The starting design was a 63-residue minibinder set against the bacterial nicotinamide-nucleotide amidohydrolase PncC. Structures and outcomes here were all computed, so each shift in binding is a prediction and not a measurement.

Target: MSLNLTPDMVARVMTLADRLNQQGWHMGTAESCTGGGIAHTLTELAGASSWFTGGIVAYSNAVKQDVLNVRTDDLAKYGAVSEPVVAQMAGGALRTLGVNCSIAVSGIAGPGGATAEKPVGTVCIAWGWRDGVGTTFVRTVTRHFEGDRAAIRQQTIAAGLDGLIRVCELNKLNVPVPAHVFED

Starting design: MISEEELQKILDKFDFEIVEVIDKKNRIYKLRDKKTGKPVYLYIDDKQLIFDLGDGEYIIVNL

Co-folded model of the target and the binder:
């Protein structure tokens, strides 16, 4: 039992674990702005090895490119905090870690790093999953979270877990996962 | 490098068709989803195919 998580976050991890176990899925992560906070959160509860394979902290563009296969041209064109980049991070995590589903995050937790177009609190999140024949599907959103660095990171972790719970639930029902499912 | 035959098999699997070559050198194509009529953008490199379906939806095929 983790003593360092809020009750709401504990509930998220327990729910996600249950959904993954119900379909025999393992998950992985690709994290930039959270610095490994998703993986830390997932592993605060005992038994995570039955559904969590691992995570990649892709804090530099080189790790995004070399480990996760993010296209150099997309990093140059869109920047690291963008939906095309975070989608490729999610796909790269699925491939590299050999998992059924993934969470990827890239954002500006602050206090610095903002641009005119991407203020502090801008976070791109992706969820990836594979079908039974190995096709990778990805959904992305862009969120604008409030608060300081710690609050932005915490909201990012929560949104990542919530979205993956939804992926698991819709996949178990054989229901397509439409983009609007991840809007709130 | 994916062959034309292998690419066509993947396009047929997803019911996609090529409607325009956006950038031949960088291997960027505009496709049509035959089921929906919506555009799809295909990016090809040595390691993967990336299909951008719009509205935050992607399909990725590793090569």
């Amino acid at each position: 039992m983790s003593l360092n998580l809020t009750p709401d976050m504990v509930a998220r991890v327990m729910t996600l674990a249950d959904r993954l176990n119900q379909q025999g899925w393992h998950m992985g992560t690709a994290e930039s702005c959270t610095g490994g906070g998703i993986a830390h959160t997932l592993t605060e509860l005992a038994g995570a090895s039955s559904w969590f394979t691992g995570g990649i902290v892709a804090y530099s563009n080189a790790v995004k490119q070399d480990v996760l296969n993010v296209r150099t041209d997309d990093l140059a064109k869109y920047g690291a905090v963008s939906e095309p980049v975070v989608a490729q991070m999610a796909g790269g995590a699925l491939r590299t870690l050999g998992v059924n589903c993934s969470i990827a995050v890239s954002g500006i937790a602050g206090p610095g790093g903002a641009t005119a177009e991407k203020p502090v609190g801008t976070v791109c999140i992706a969820w990836g999953w594979r079908d039974g024949v190995g096709t990778t599907f990805v959904r992305t959103v862009t969120r604008h979270f409030e608060g300081d660095r710690a609050a932005i990171r915490q909201q990012t972790i929560a949104a990542g877990l919530d979205g993956l719970i939804r992926v698991c639930e819709l996949n178990k029902l054989n229901v397509p996962v439409p983009a609007h499912v991840f809007e709130d | 490098m994916i062959s034309e035959e292998e690419l066509q098999k993947i396009l047929d699997k997803f019911d996609f068709e090529i409607v325009e070559v956006i950038d031949k050198k960088n291997r960027i194509y505009k496709l049509r989803d035959k089921k929906t009529g919506k555009p799809v953008y295909l990016y090809i490199d040595d390691k993967q195919l990336i299909f951008d379906l719009g509205d935050g939806e992607y399909i990725i095929v590793n090569l």

The binder's last strand ran along the target's T135–T140 strand, with backbone hydrogen bonds from G56 to T140, Y58 to V138 and I60 to T136. Along it, binder E57 formed a salt bridge with target R139, Y58 lay against P84 and A87, I59 against F137, and N62 against R95. Nearby, binder K47 and Q48 hydrogen-bonded to N69 in a target loop, Y43 and I50 leaned on R71, and F14 in the first helix rested on T135. Throughout, residues numbered 69 or higher are the target's.

## Step 1: positions 14 and 26

F14->A with N26->D ranked far worse, and the variant could not be placed confidently on the target. Alanine removed the ring that had covered target T135, while aspartate put a negative charge in a binder loop that had grazed target D73. Lost packing, charge repulsion or both could have been responsible.

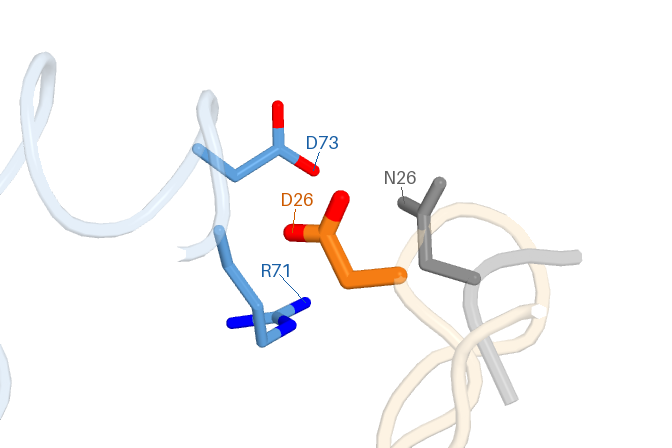
N26->D near target R71 and D73, with the variant laid onto the earlier pose, the old side chain gray, the new one orange and target residues blue. Here and below, any dashes link polar atoms that lie close in one sampled model; the text counts only contacts that most of the models share.

## Step 2: position 48

Q48->V was predicted to impair binding severely. The glutamine, on the binder's fourth strand, had hydrogen-bonded to the backbone of target N69. Valine, short and nonpolar, made no lasting contact, and a new salt bridge from binder D45 to R71 evidently did not compensate.

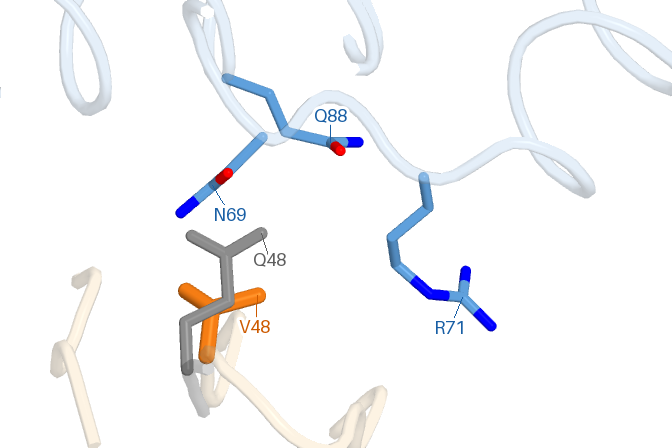
Q48->V with target N69, R71 and Q88.

## Step 3: position 45

With D45->E, the modelled interaction got weaker. The loop aspartate had only brushed target R71, whereas the longer glutamate lay against it and formed a salt bridge. That looked favorable, so the contacts did not explain the loss.

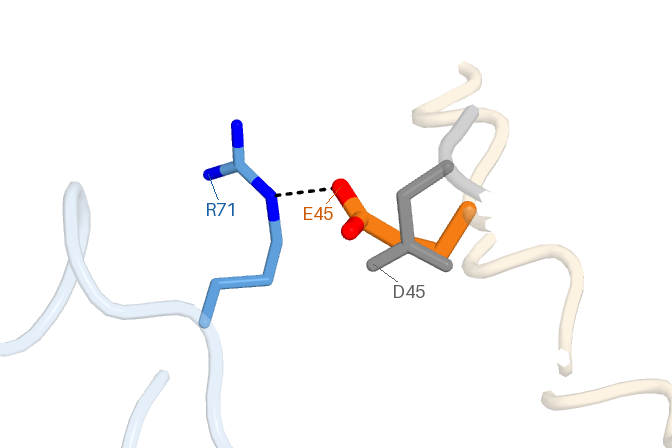
D45->E beside target R71.

## Step 4: positions 13 and 47

K13->Q and K47->R together ranked about level with the start and were not kept. Helix position 13 was marginal to the interface with either residue. In the loop, arginine still touched target N69, but lost lysine's hydrogen bond and sat near the like charge of R95, at no evident net cost.

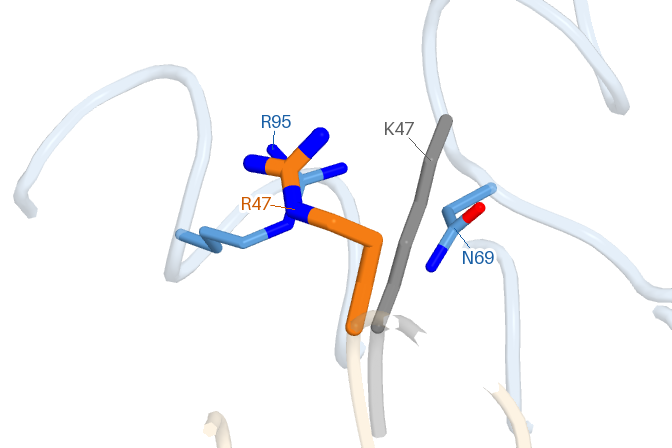
K47->R with target N69 and R95.

## Step 5: position 56

G56->V ranked much worse, leaving no reliable binding pose. The glycine sat in the loop entering the last strand and paired with the backbone of target T140. Valine branches right next to the backbone, which may have suited that turn poorly.

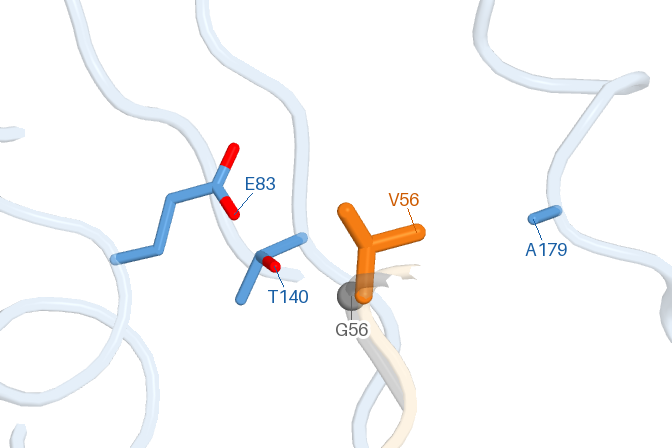
G56->V with target E83, T140 and A179.

## Step 6: positions 48 and 55

Q48->L plus D55->S made the modelled interaction far weaker. Leucine only grazed target N69, and serine gave up the loop aspartate's faint contact with A179. Binder D45 again picked up R71. The serine's share was unknown, but a second nonpolar residue at 48 faring badly suggested that a hydrogen-bond donor mattered there.

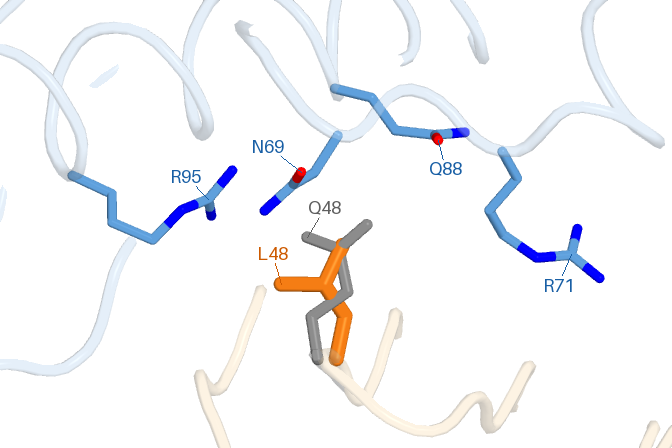
Q48->L with target N69, R71, Q88 and R95.

## Step 7: position 43

Y43->F left predicted binding essentially unchanged and was set aside. Both rings, projecting from the binder's third strand, lay against target R71, so the hydroxyl seemed to add little.

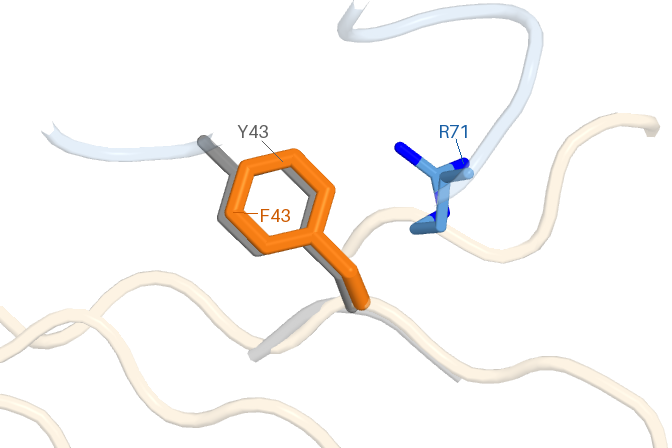
Y43->F against target R71.

## Step 8: positions 14 and 59

The pair F14->Q and I59->V ranked far below the start. Glutamine lost the phenylalanine's hold on target T135, while valine still packed against F137. That pointed toward position 14, whose ring may also have supported the binder's own fold, though this step could not separate the changes.

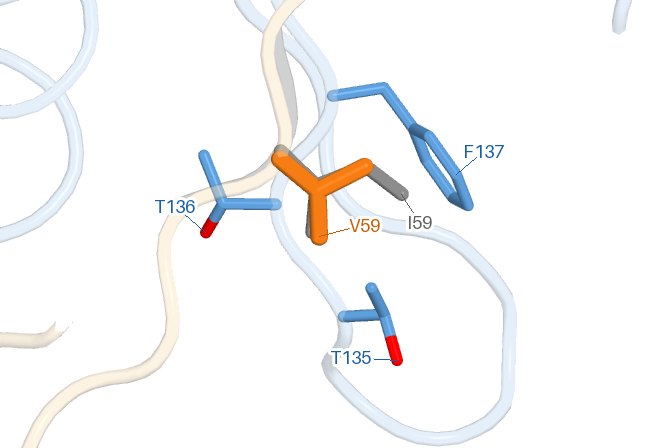
I59->V with target T135, T136 and F137.

## Step 9: positions 45 and 59

D45->Q with I59->T was predicted to impair binding heavily, and no convincing pose emerged. Glutamine removed a negative charge near target R71, and threonine put a hydroxyl where isoleucine had met the F137 ring. Either could plausibly have hurt. The starting design was still the running best.

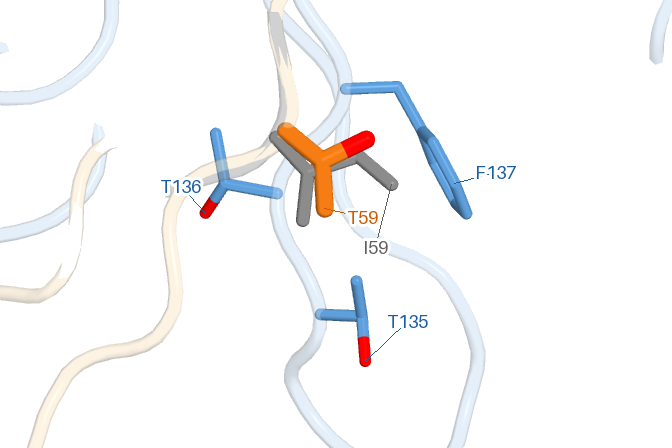
I59->T with target T135, T136 and F137.

## Step 10: positions 47 and 58

K47->I and Y58->W together ranked better and became the running best. Isoleucine gave up the hydrogen bond to target N69, but packed against both N69 and R95 with no positive charge to oppose the arginine. Tryptophan kept the tyrosine's contacts, extended its packing to E83 and V138, and hydrogen-bonded to T140. The larger ring seemed to span the space between target helix and strand, but neither change could be credited alone.

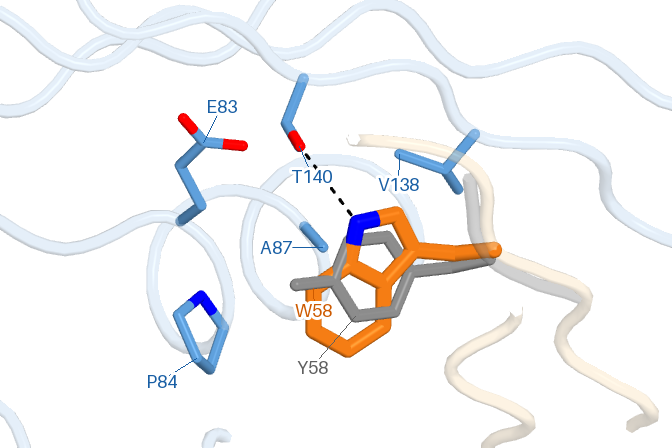
Y58->W among target E83, P84, A87, V138 and T140.

## Step 11: position 62

N62->D was predicted to improve binding and was carried forward. In the running best, the asparagine near the end of the last strand had only skimmed target R95 and R130. Aspartate formed salt bridges with both and added a backbone hydrogen bond to G134, although binder I60 lost its packing on T136. With almost no difference in size, the gain most likely came from placing a negative charge by two arginines.

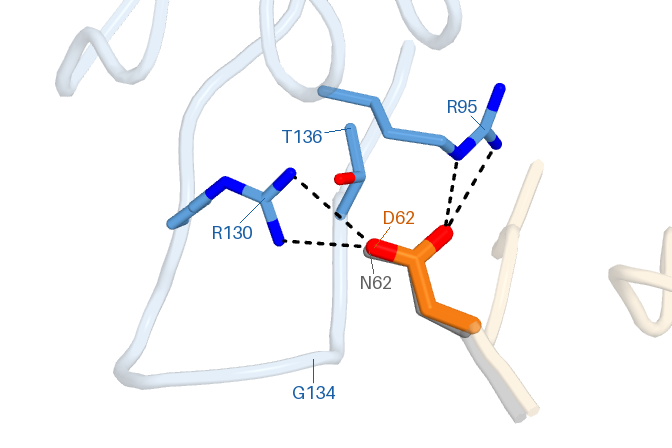
N62->D with target R95, R130, G134 and T136.

## Step 12: positions 48 and 56

After Q48->R and G56->N, the modelled interaction was about as strong as before, and neither was kept. Arginine preserved the hydrogen bond to target N69, consistent with a need for a donor, but not the one glutamine was by then making to R95. Asparagine kept the backbone pairing with T140 and added contact there. Elsewhere, gains at T135 and A179 came with losses at R95, V138 and G134.

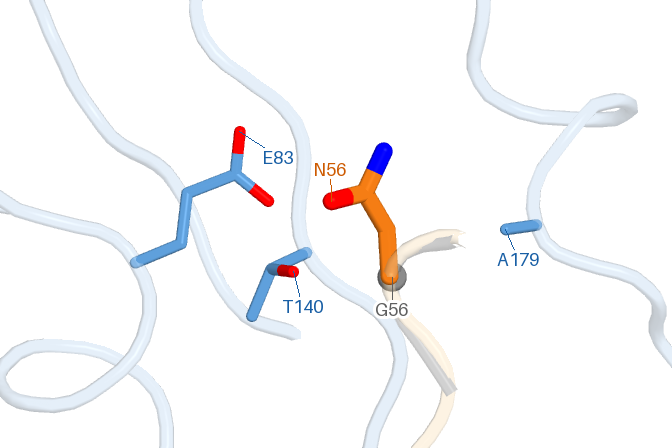
G56->N with target E83, T140 and A179.

## Step 13: positions 26 and 45

N26->K combined with D45->E strengthened the modelled interaction, giving a new running best. Two glancing loop contacts became salt bridges, lysine to target D73 and glutamate to R71. Since D45->E alone had ranked worse in the starting design, the lysine was a tempting explanation. It was never tested alone, however, and the glutamate may have behaved differently in this background.

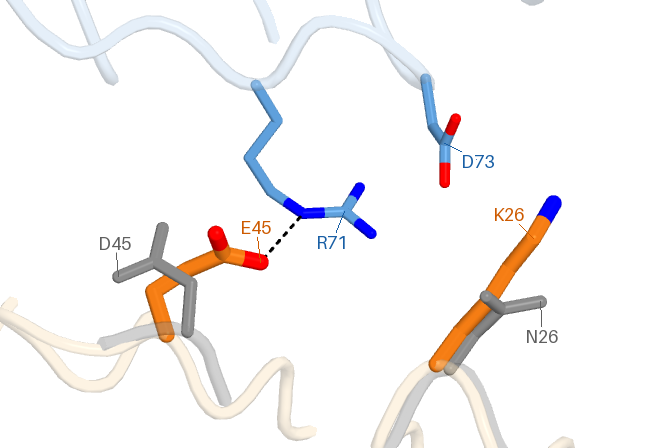
N26->K and D45->E with target R71 and D73.

## Step 14: positions 56 and 62

G56->A with D62->S ranked far worse than the running best. Alanine retained the backbone bond to target T140, and binder E57 regained its salt bridge to R139. Serine, however, lost both arginine salt bridges and the backbone bond to G134. Given step 11, losing the aspartate was the likelier cause.

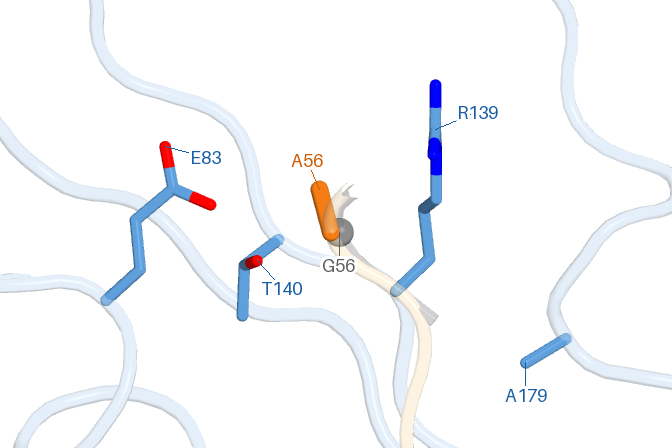
G56->A with target E83, R139, T140 and A179.

## Step 15: position 56

G56->R made no real difference to predicted binding, so glycine stayed. Arginine held the backbone pairing and lay against target E83 and T140, while binder E57 bridged to R139 and D62 packed on R95. Bulk was therefore tolerated here, and valine's earlier trouble may have reflected its branching or the different background.

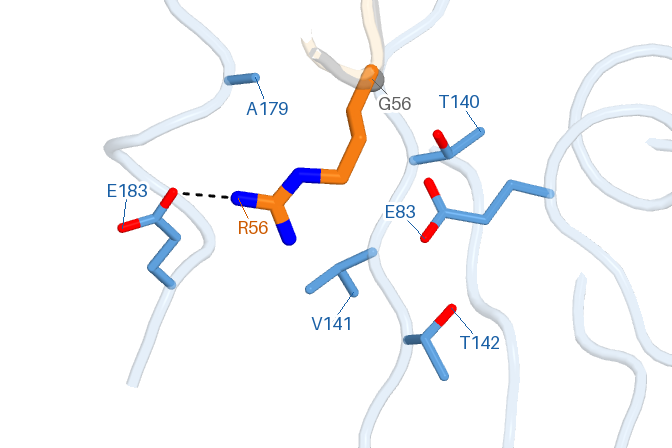
G56->R with target E83, T140 and A179 among the surrounding residues.

## Step 16: positions 30 and 58

K30->L and the reversion W58->Y ranked about the same as the running best and were dropped. Position 30, on the second strand, made no sustained target contact either way. Tyrosine lost the contact with target E83 and the hydrogen bond to T140 but kept the rest. Unless leucine masked a loss, tryptophan was not essential, which raised the possibility that I47 had mattered in step 10.

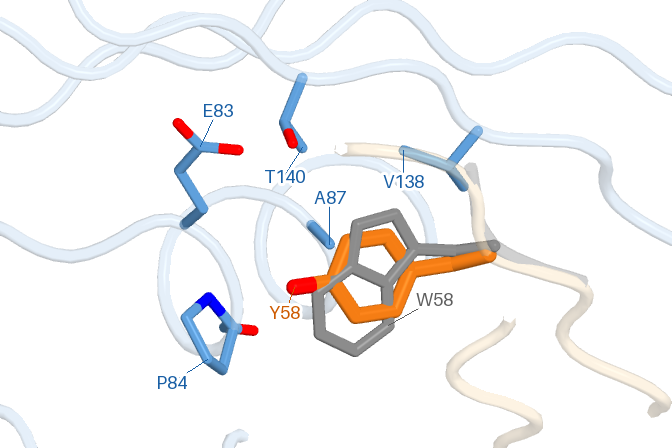
W58->Y among target E83, P84, A87, V138 and T140.

## Step 17: position 59

With I59->V on its own, the modelled interaction held steady, and isoleucine was retained. The smaller side chain still packed against target F137. This strengthened the suspicion that F14->Q had caused the loss in step 8.

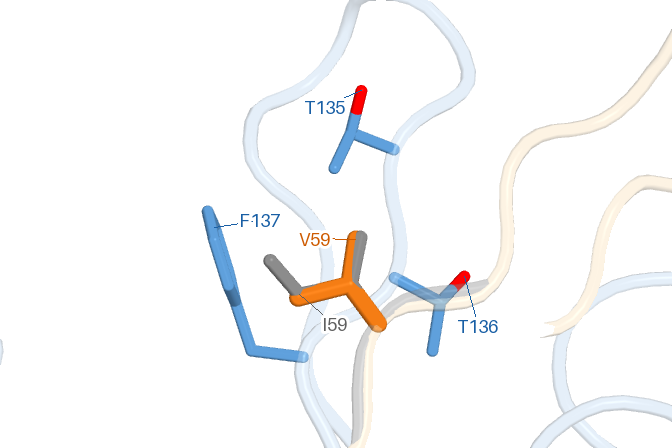
I59->V with target T135, T136 and F137.

## Step 18: position 43

Y43->F, now in the running best, ranked no differently to speak of and was not adopted. The ring stayed against target R71, so the hydroxyl appeared dispensable even with binder E45 engaging the same arginine.

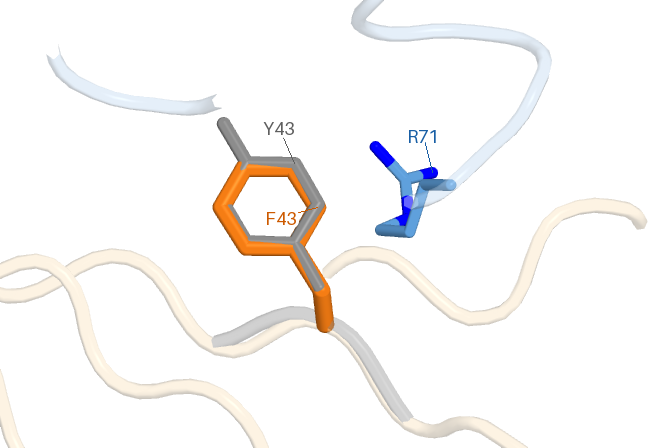
Y43->F against target R71.

## What the target favored

The best design overall came from step 13, carrying N26->K, D45->E, K47->I, Y58->W and N62->D. It ranked far better than the start, with a confidently predicted interface.

Final design: MISEEELQKILDKFDFEIVEVIDKKKRIYKLRDKKTGKPVYLYIEDIQLIFDLGDGEWIIVDL

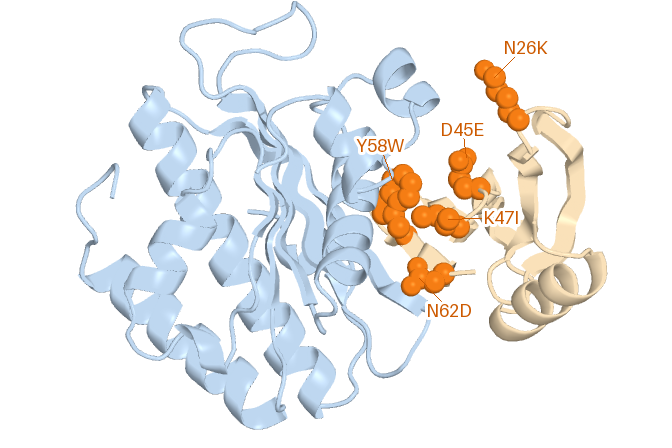
The final complex, with the target pale blue, the binder pale orange and side chains that differ from the start as orange spheres.

The predictions favored a binder strand paired with the target's backbone from G134 to T140. Along that strand, they favored tryptophan or tyrosine at 58 against P84 and A87, isoleucine or valine at 59 against F137, and, most clearly, aspartate at 62 by R95 and R130. Beside it, they favored phenylalanine at 14 over T135, a long hydrogen-bond donor at 48 near N69, and an aromatic ring at 43 on R71. Lysine at 26 and glutamate at 45, matching the target's D73 and R71, were supported only as a pair, and isoleucine at 47 only alongside the change at 58.

The predictions argued against nonpolar residues at 48 and valine at 56. Less certainly, since these came in paired changes, they disfavored removing the ring at 14, an acid at 26, a polar residue at 59 and losing the charge at 62. An added salt bridge did not by itself guarantee better predicted binding.